A tryptophan on one of the target's helices marks this site, with nonpolar side chains beside it and lysines and a glutamate around the rim. The target is an ArnR1-like winged helix-turn-helix domain-containing protein from Thermoplasmata, possibly just one domain of it.

Target: MADHHVMEKPDLYVVSRLLDRLWRQNGPMLKTRLQVASNINYDVFKKYLVWMTEHGLVRIEDSDDGHERVVLTQKGEQAYAKLINWINEVIHNRAPT

Starting minibinder, 66 residues: SEEIRRRLRRQFNLGMDLFELLGDLDVLRTAIASYDRAVEAAPDVADAELRRMRRRVQRALDEAEQ

Predicted structure:
């Protein structure tokens, strides 16, 4: 069913958007709320979530209400800071020089 | 100019950091391509530090692609 190890190289812009939503939440975020906030379809979102979990950027929490929540890890915070800076550098380099 | 060198150093450093954190090789390729374009346009951009950084990044890319 799900193709484990199918996630090829992720789009770092998408990763940064997911991390940004989690950073702004400043606490556990409902998985469904994160998916809606990311404005990507569920199949793509699921692949990114698996990839981010495997790389230690987030973890999944079960809560008393039976819903899964996504939590930004310390490594995820570090990756977020680096990604924001990288994307800004790439945007500057897109202008012809 | 020195602003161009500063930007290239930041890209090399960020590329290596992201490679180590995420395993992403395209950030390394992007940093190398930016350096090569800049040096092609203005060869004096390539100071000793930038040449060293390119070598390090290229080595990391080569090893990861084996």
């Amino acid at each position: 069913m799900a193709d484990h190890h199918v996630m090829e190289k992720p789009d770092l812009y998408v990763v940064s958007r997911l991390l940004d939503r989690l950073w702004r939440q400043n606490g556990p975020m409902l998985k469904t709320r994160l998916q809606v906030a990311s404005n990507i379809n569920y199949d793509v979102f699921k692949k990114y979530l698996v990839w981010m979990t495997e790389h230690g950027l987030v973890r999944i929490e079960d809560s008393d209400d039976g819903h899964e929540r996504v939590v930004l890890t310390q490594k995820g915070e570090q990756a977020y800071a680096k990604l924001i800076n990288w994307i800004n550098e790439v945007i500057h380099n897109r202008a012809p020089t | 100019s020195e602003e161009i060198r500063r930007r290239l150093r930041r890209q090399f450093n960020l590329g290596m950091d992201l490679f180590e954190l995420l395993g992403d090789l395209d950030v390394l390729r992007t940093a190398i391509a930016s350096y090569d374009r800049a040096v092609e346009a203005a060869p004096d951009v390539a100071d000793a530090e930038l040449r060293r950084m390119r070598r390090r990044v290229q080595r990391a890319l080569d090893e990861a692609e084996q």

That tryptophan is Trp86. The binder lays its first helix alongside it and reaches it from its second helix too. Every structure and binding outcome here is computed, with no measured affinity behind it. Each round makes one substitution in the current lead, initially the starting design.

## Round 1: L21I

According to the prediction, L21I makes the binder worse at holding the target. Leu21, on the binder's first helix, rests against the target's Lys75 and Ala79, and its backbone hydrogen-bonds to Lys75. Isoleucine yields no reliable pose. It is equally greasy but branches nearer the backbone, so shape probably matters here.

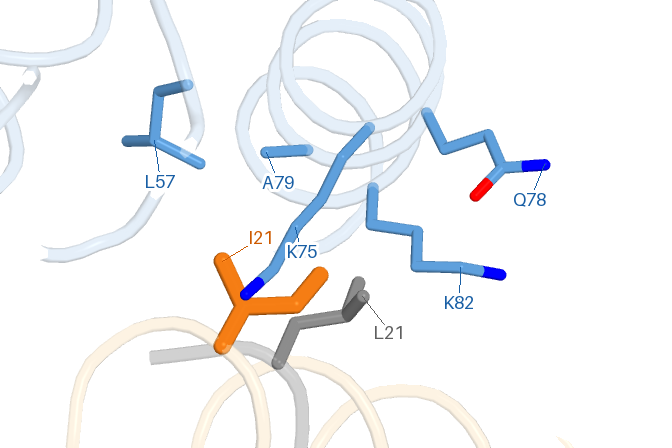
L21I near the target's Lys75 and Ala79, with the old side chain gray, the new one orange and target residues blue. In every panel, a dashed line is a polar contact in that particular model; the text follows the consensus of the predictions, so the two can differ.

## Round 2: L22K

For binding to the target, L22K is predicted to be detrimental. The binder's Leu22 nestles among the target's Trp51, Leu57 and Leu83, with a backbone hydrogen bond to His55. The lysine variant cannot be placed confidently, plausibly because burying a charge in that nonpolar pocket is costly.

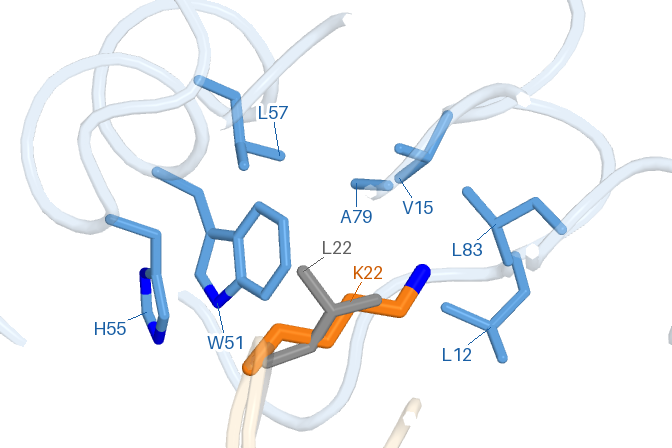
L22K laid onto the earlier design's pose, near the target's Trp51, His55, Leu57 and Leu83.

## Round 3: L18Y

The thing to know about L18Y is that it greatly weakens the modelled interaction. Leu18, also on the binder's first helix, fits against the target's Lys82, Leu83 and Trp86. Tyrosine leaves the docking uncertain; I suspect its ring and hydroxyl need more room than this spot offers.

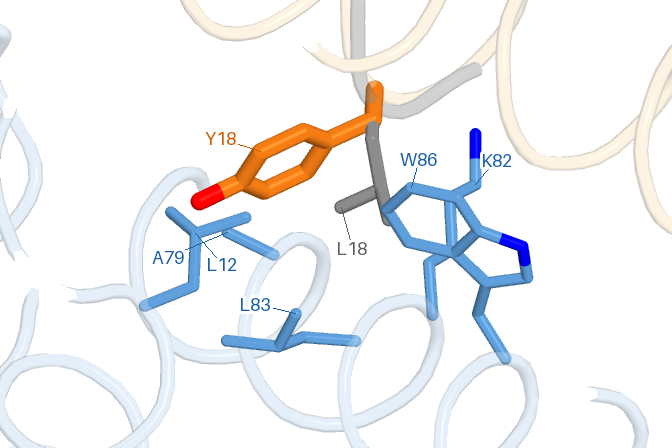
L18Y beside the target's Lys82, Leu83 and Trp86.

## Round 4: L14V

Put simply, L14V is expected to make this binder stick less tightly. Its Leu14 spans the target's Lys82, Asn85 and Trp86. Valine, which gives no dependable pose, may be too short to cover them, and it is also a poorer helix former.

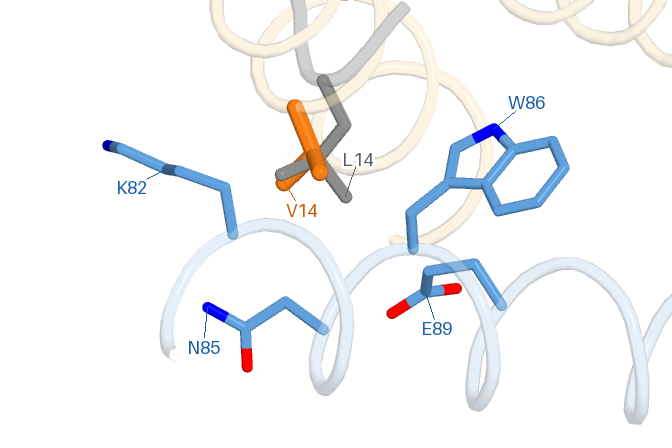
L14V beside the target's Lys82, Asn85 and Trp86.

## Round 5: D17W

Against the D17W variant, the current lead remains the better predicted binder. Asp17, on the binder's first helix, forms a salt bridge with the target's Lys82. With tryptophan no convincing complex emerges, which suggests that bulk cannot stand in for the charge pair.

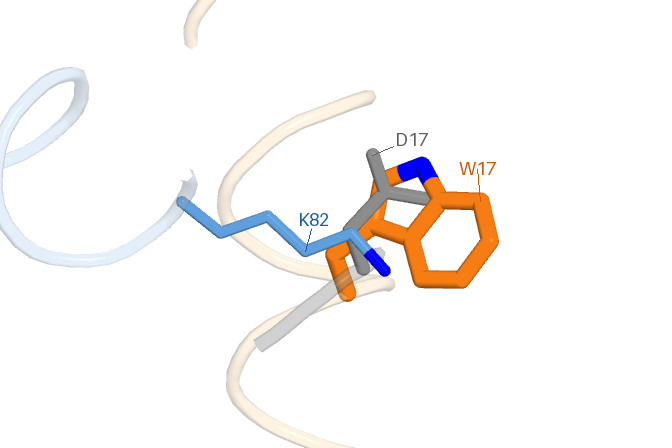
D17W near the target's Lys82.

## Round 6: D44E

With D44E, the binder is computed to bind much more tightly. Position 44 lies in a binder loop, and neither aspartate nor the longer glutamate makes lasting contact with the target. The contacts do not explain this gain. The variant becomes the current lead.

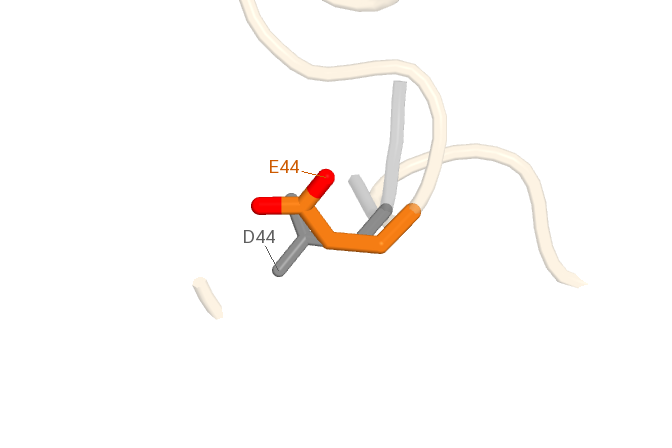
D44E, with no target residue close enough to be drawn.

## Round 7: D24Q

The prediction has D24Q making the binder worse at holding the target. Asp24, in the loop after the binder's first helix, only grazes the target's Leu12. Glutamine leans on the target's Pro10 instead, while the hydrogen bond from the binder's Arg7 to the target's Asn93 disappears. That distant loss may reflect a shift in seating.

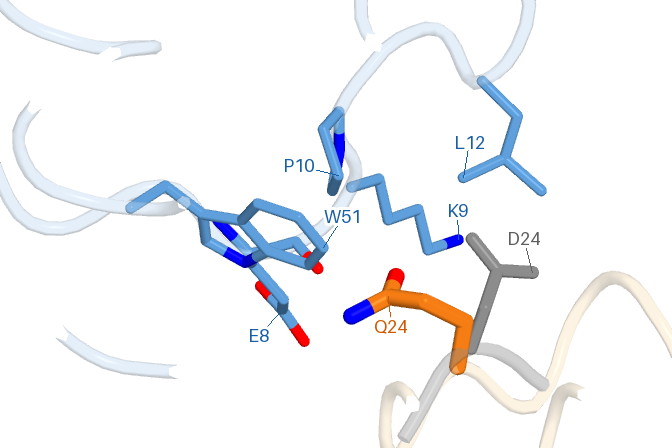
D24Q near the target's Pro10 and Leu12.

## Round 8: D24M

D24M comes out as detrimental to predicted binding. Methionine touches more of the target than aspartate does, reaching Pro10, Leu12 and Trp51, yet the binder's Arg7 again loses Asn93. Both replacements are longer and uncharged, so the loop may prefer aspartate's size or charge to extra contact.

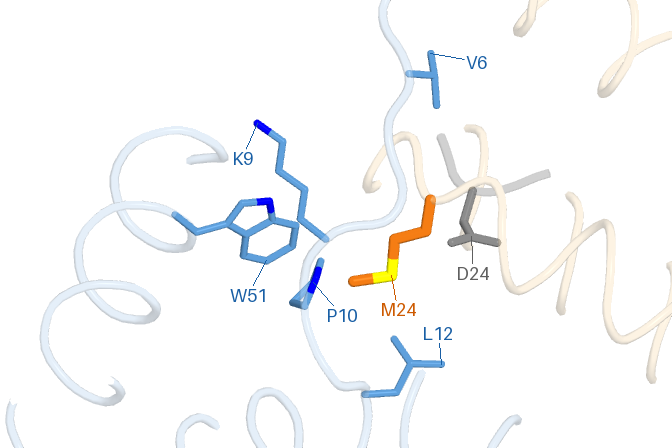
D24M near the target's Pro10, Leu12 and Trp51.

## Round 9: L21F

L21F sharply weakens the modelled interaction with the target. The binder's Leu21 still lies against the target's Lys75 and Ala79, whereas phenylalanine produces no trustworthy pose. Taken with isoleucine, this suggests that being hydrophobic is not enough and that leucine's shape suits this surface.

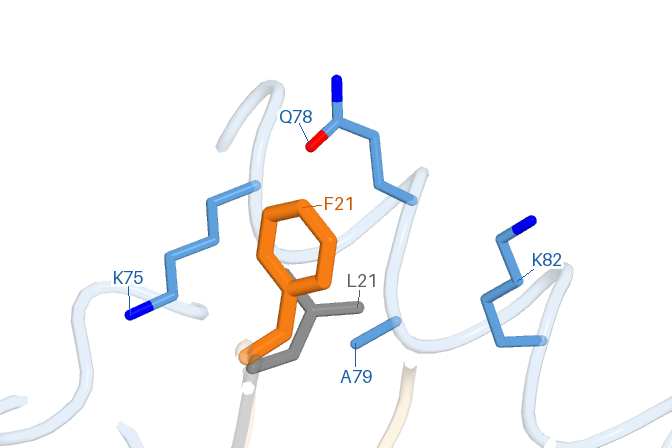
L21F laid onto the earlier design's pose, near the target's Lys75 and Ala79.

## Round 10: R10L

In short, R10L is predicted to make the binder stick far less tightly. Arg10, on its first helix, lies along the target's Glu89, its salt-bridge partner in the starting design. Leucine offers that acid no positive charge, a likely reason the binder finds no settled position.

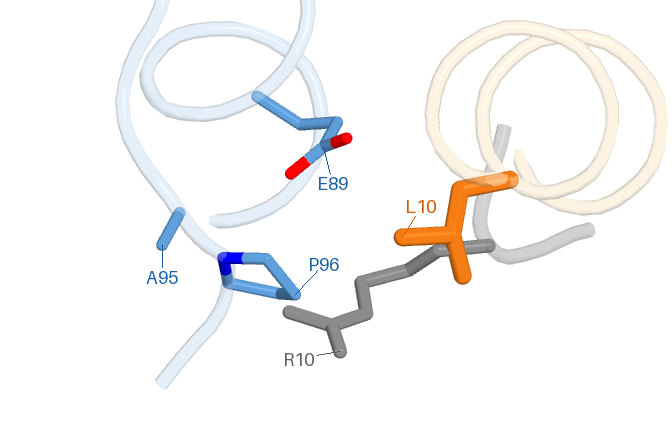
R10L near the target's Glu89.

## Round 11: R10Q

Set against R10Q, the current lead is by far the better predicted binder. Glutamine can donate hydrogen bonds, but it is neutral and shorter than arginine, and the pose is again unreliable. Polarity alone seems insufficient opposite the target's Glu89.

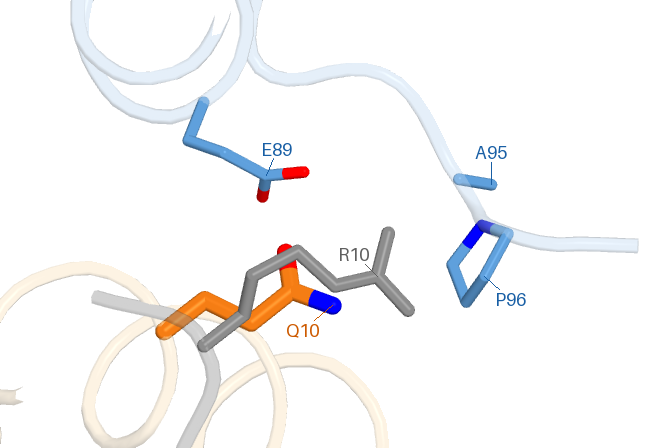
R10Q near the target's Glu89.

## Round 12: R7Y

Once R7Y is in place, the binder is expected to bind much more loosely. Arg7, early in its first helix, hydrogen-bonds to Asn93 in a target loop. Tyrosine gives no credible placement, perhaps because a rigid ring cannot reproduce arginine's flexible reach.

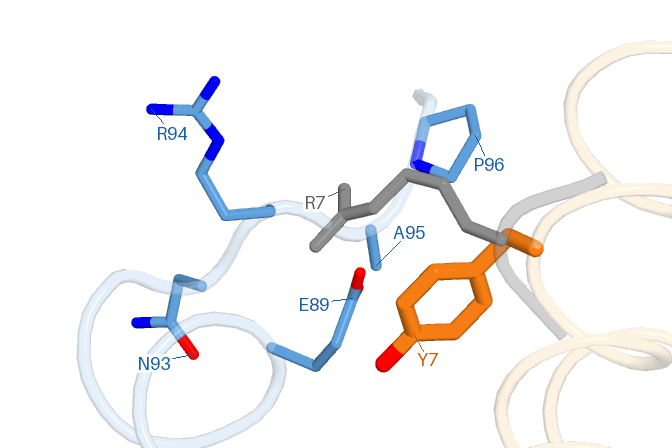
R7Y near the target's Asn93 and Arg94.

## Round 13: Q11E

By the prediction, Q11E makes the binder far worse at holding the target. Gln11, on its first helix, touches the target's Glu89. Glutamate meets the target's Val90 instead, and the binder's Arg7 loses its bond to Asn93. An acid is probably unwelcome beside another acid and a nonpolar patch.

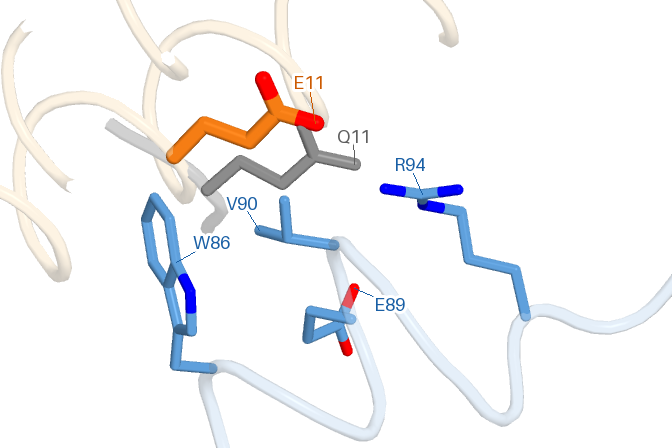
Q11E near the target's Trp86, Glu89 and Val90.

## Round 14: S34R

For predicted binding, S34R is beneficial. Ser34, on the binder's second helix, has no persistent target contact. Arginine reaches the target's Val90, and the binder's Arg10 gains a hydrogen bond to the target's Asn85. The longer side chain plausibly helps by extending the interface. This variant becomes the current lead, retaining D44E.

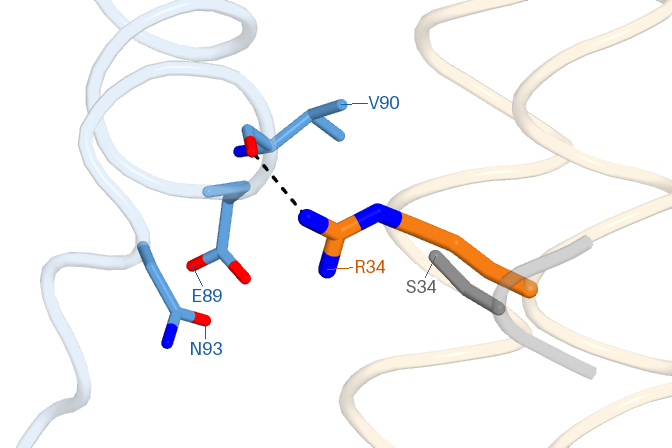
S34R near the target's Glu89, Val90 and Asn93.

## Round 15: R10M

What R10M does is greatly weaken the computed interaction. The binder's Arg10 now has both a salt bridge to the target's Glu89 and the bond to Asn85. Methionine is long and flexible, yet yields no firm pose. Every replacement tried here removes the positive charge, which looks like the essential feature.

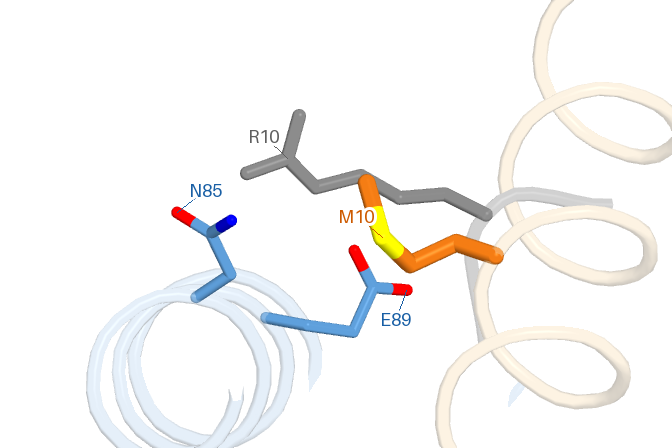
R10M near the target's Asn85 and Glu89.

## Round 16: L14Y

Simply put, L14Y is predicted to make the binder stick far less tightly. Tyrosine keeps leucine's contacts with the target's Asn85 and Trp86 but trades Lys82 for Glu89. The binder's Arg10 loses its bond to Asn85, and its Leu21 the backbone bond to Lys75. The ring may be displacing the helix; with valine also worse, leucine seems the best fit.

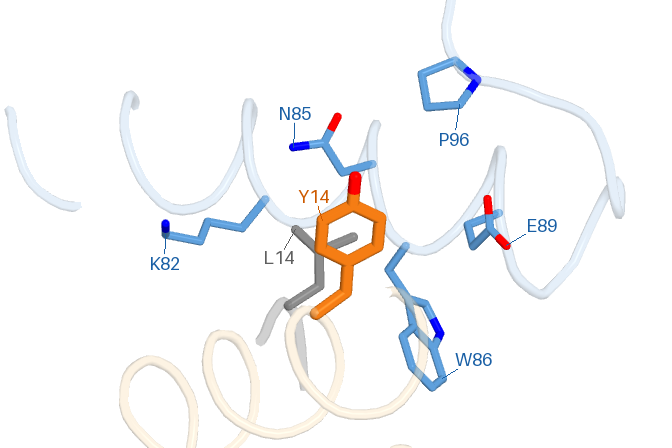
L14Y near the target's Lys82, Asn85, Trp86 and Glu89.

## Round 17: Q11I

With Q11I, the current lead is outperformed in predicted binding. The binder's Gln11 by now touches the target's Val90; isoleucine settles against Trp86. Nonpolar packing on the indole apparently outweighs losing the bond from the binder's Arg10 to Asn85. This variant becomes the current lead.

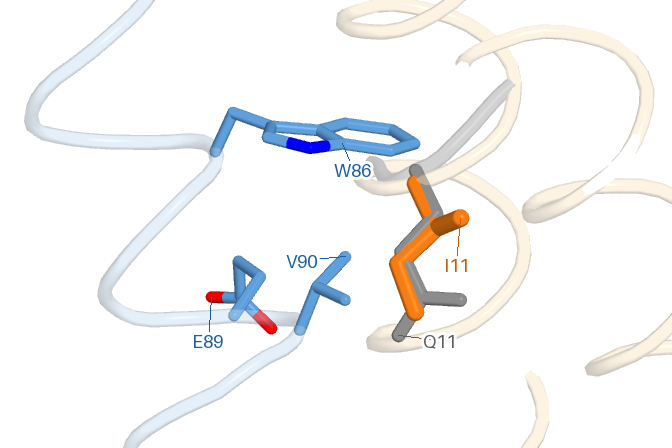
Q11I near the target's Trp86 and Val90.

## Round 18: L21E

Carrying L21E, the binder is computed to bind much more loosely. Glutamate gives up leucine's contacts with the target's Lys75 and Ala79, backbone bond included, for a salt bridge to Lys82. The binder's Arg10 also regains Asn85. These polar gains seem not to repay the lost fit, and the substitution is dropped.

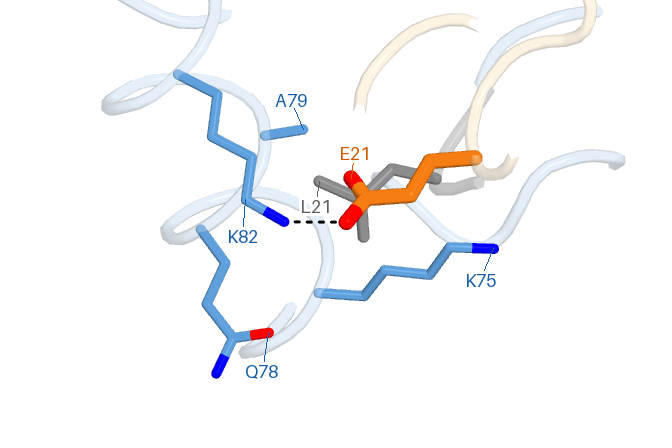
L21E near the target's Lys75, Ala79 and Lys82.

## What the target wants

The best design carries Q11I, S34R and D44E. Its modelled interface is confident, and its predicted binding is far better than at the start.

Final design: SEEIRRRLRRIFNLGMDLFELLGDLDVLRTAIARYDRAVEAAPEVADAELRRMRRRVQRALDEAEQ

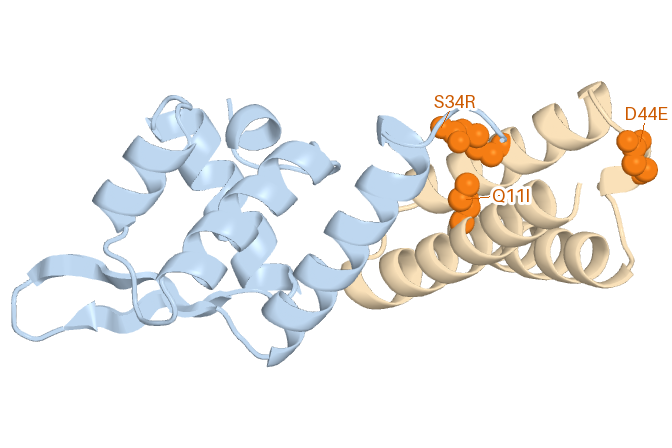
The final complex, with the target pale blue, the binder pale orange and the side chains that differ from the start as orange spheres.

The predictions favor a closely fitted nonpolar strip on the binder's first helix. Ile11, Leu14 and Leu18 gather around the target's Trp86, Leu21 covers Ala79, and Leu22 sits among Trp51, Leu57 and Leu83. From the binder's second helix, Val27 and Thr30 also meet Trp86, though neither was varied.

Around that strip they favor matched polar partners: the binder's Arg7 for the target's Asn93, Arg10 for Glu89, and Asp17 for Lys82. The binder's Arg34 adds packing and a hydrogen bond to the backbone of the target's Val90, despite lying near the like-charged Arg94. In the binder's loops they favor Asp24 and, for reasons the contacts leave open, Glu44.

They disfavor aromatic rings at binder positions 7, 14, 17, 18 and 21, branching near the backbone at 14 and 21, acids at 11 and 21, lysine at 22, and neutral residues at 10. Added contacts are not enough if the existing fit is disturbed.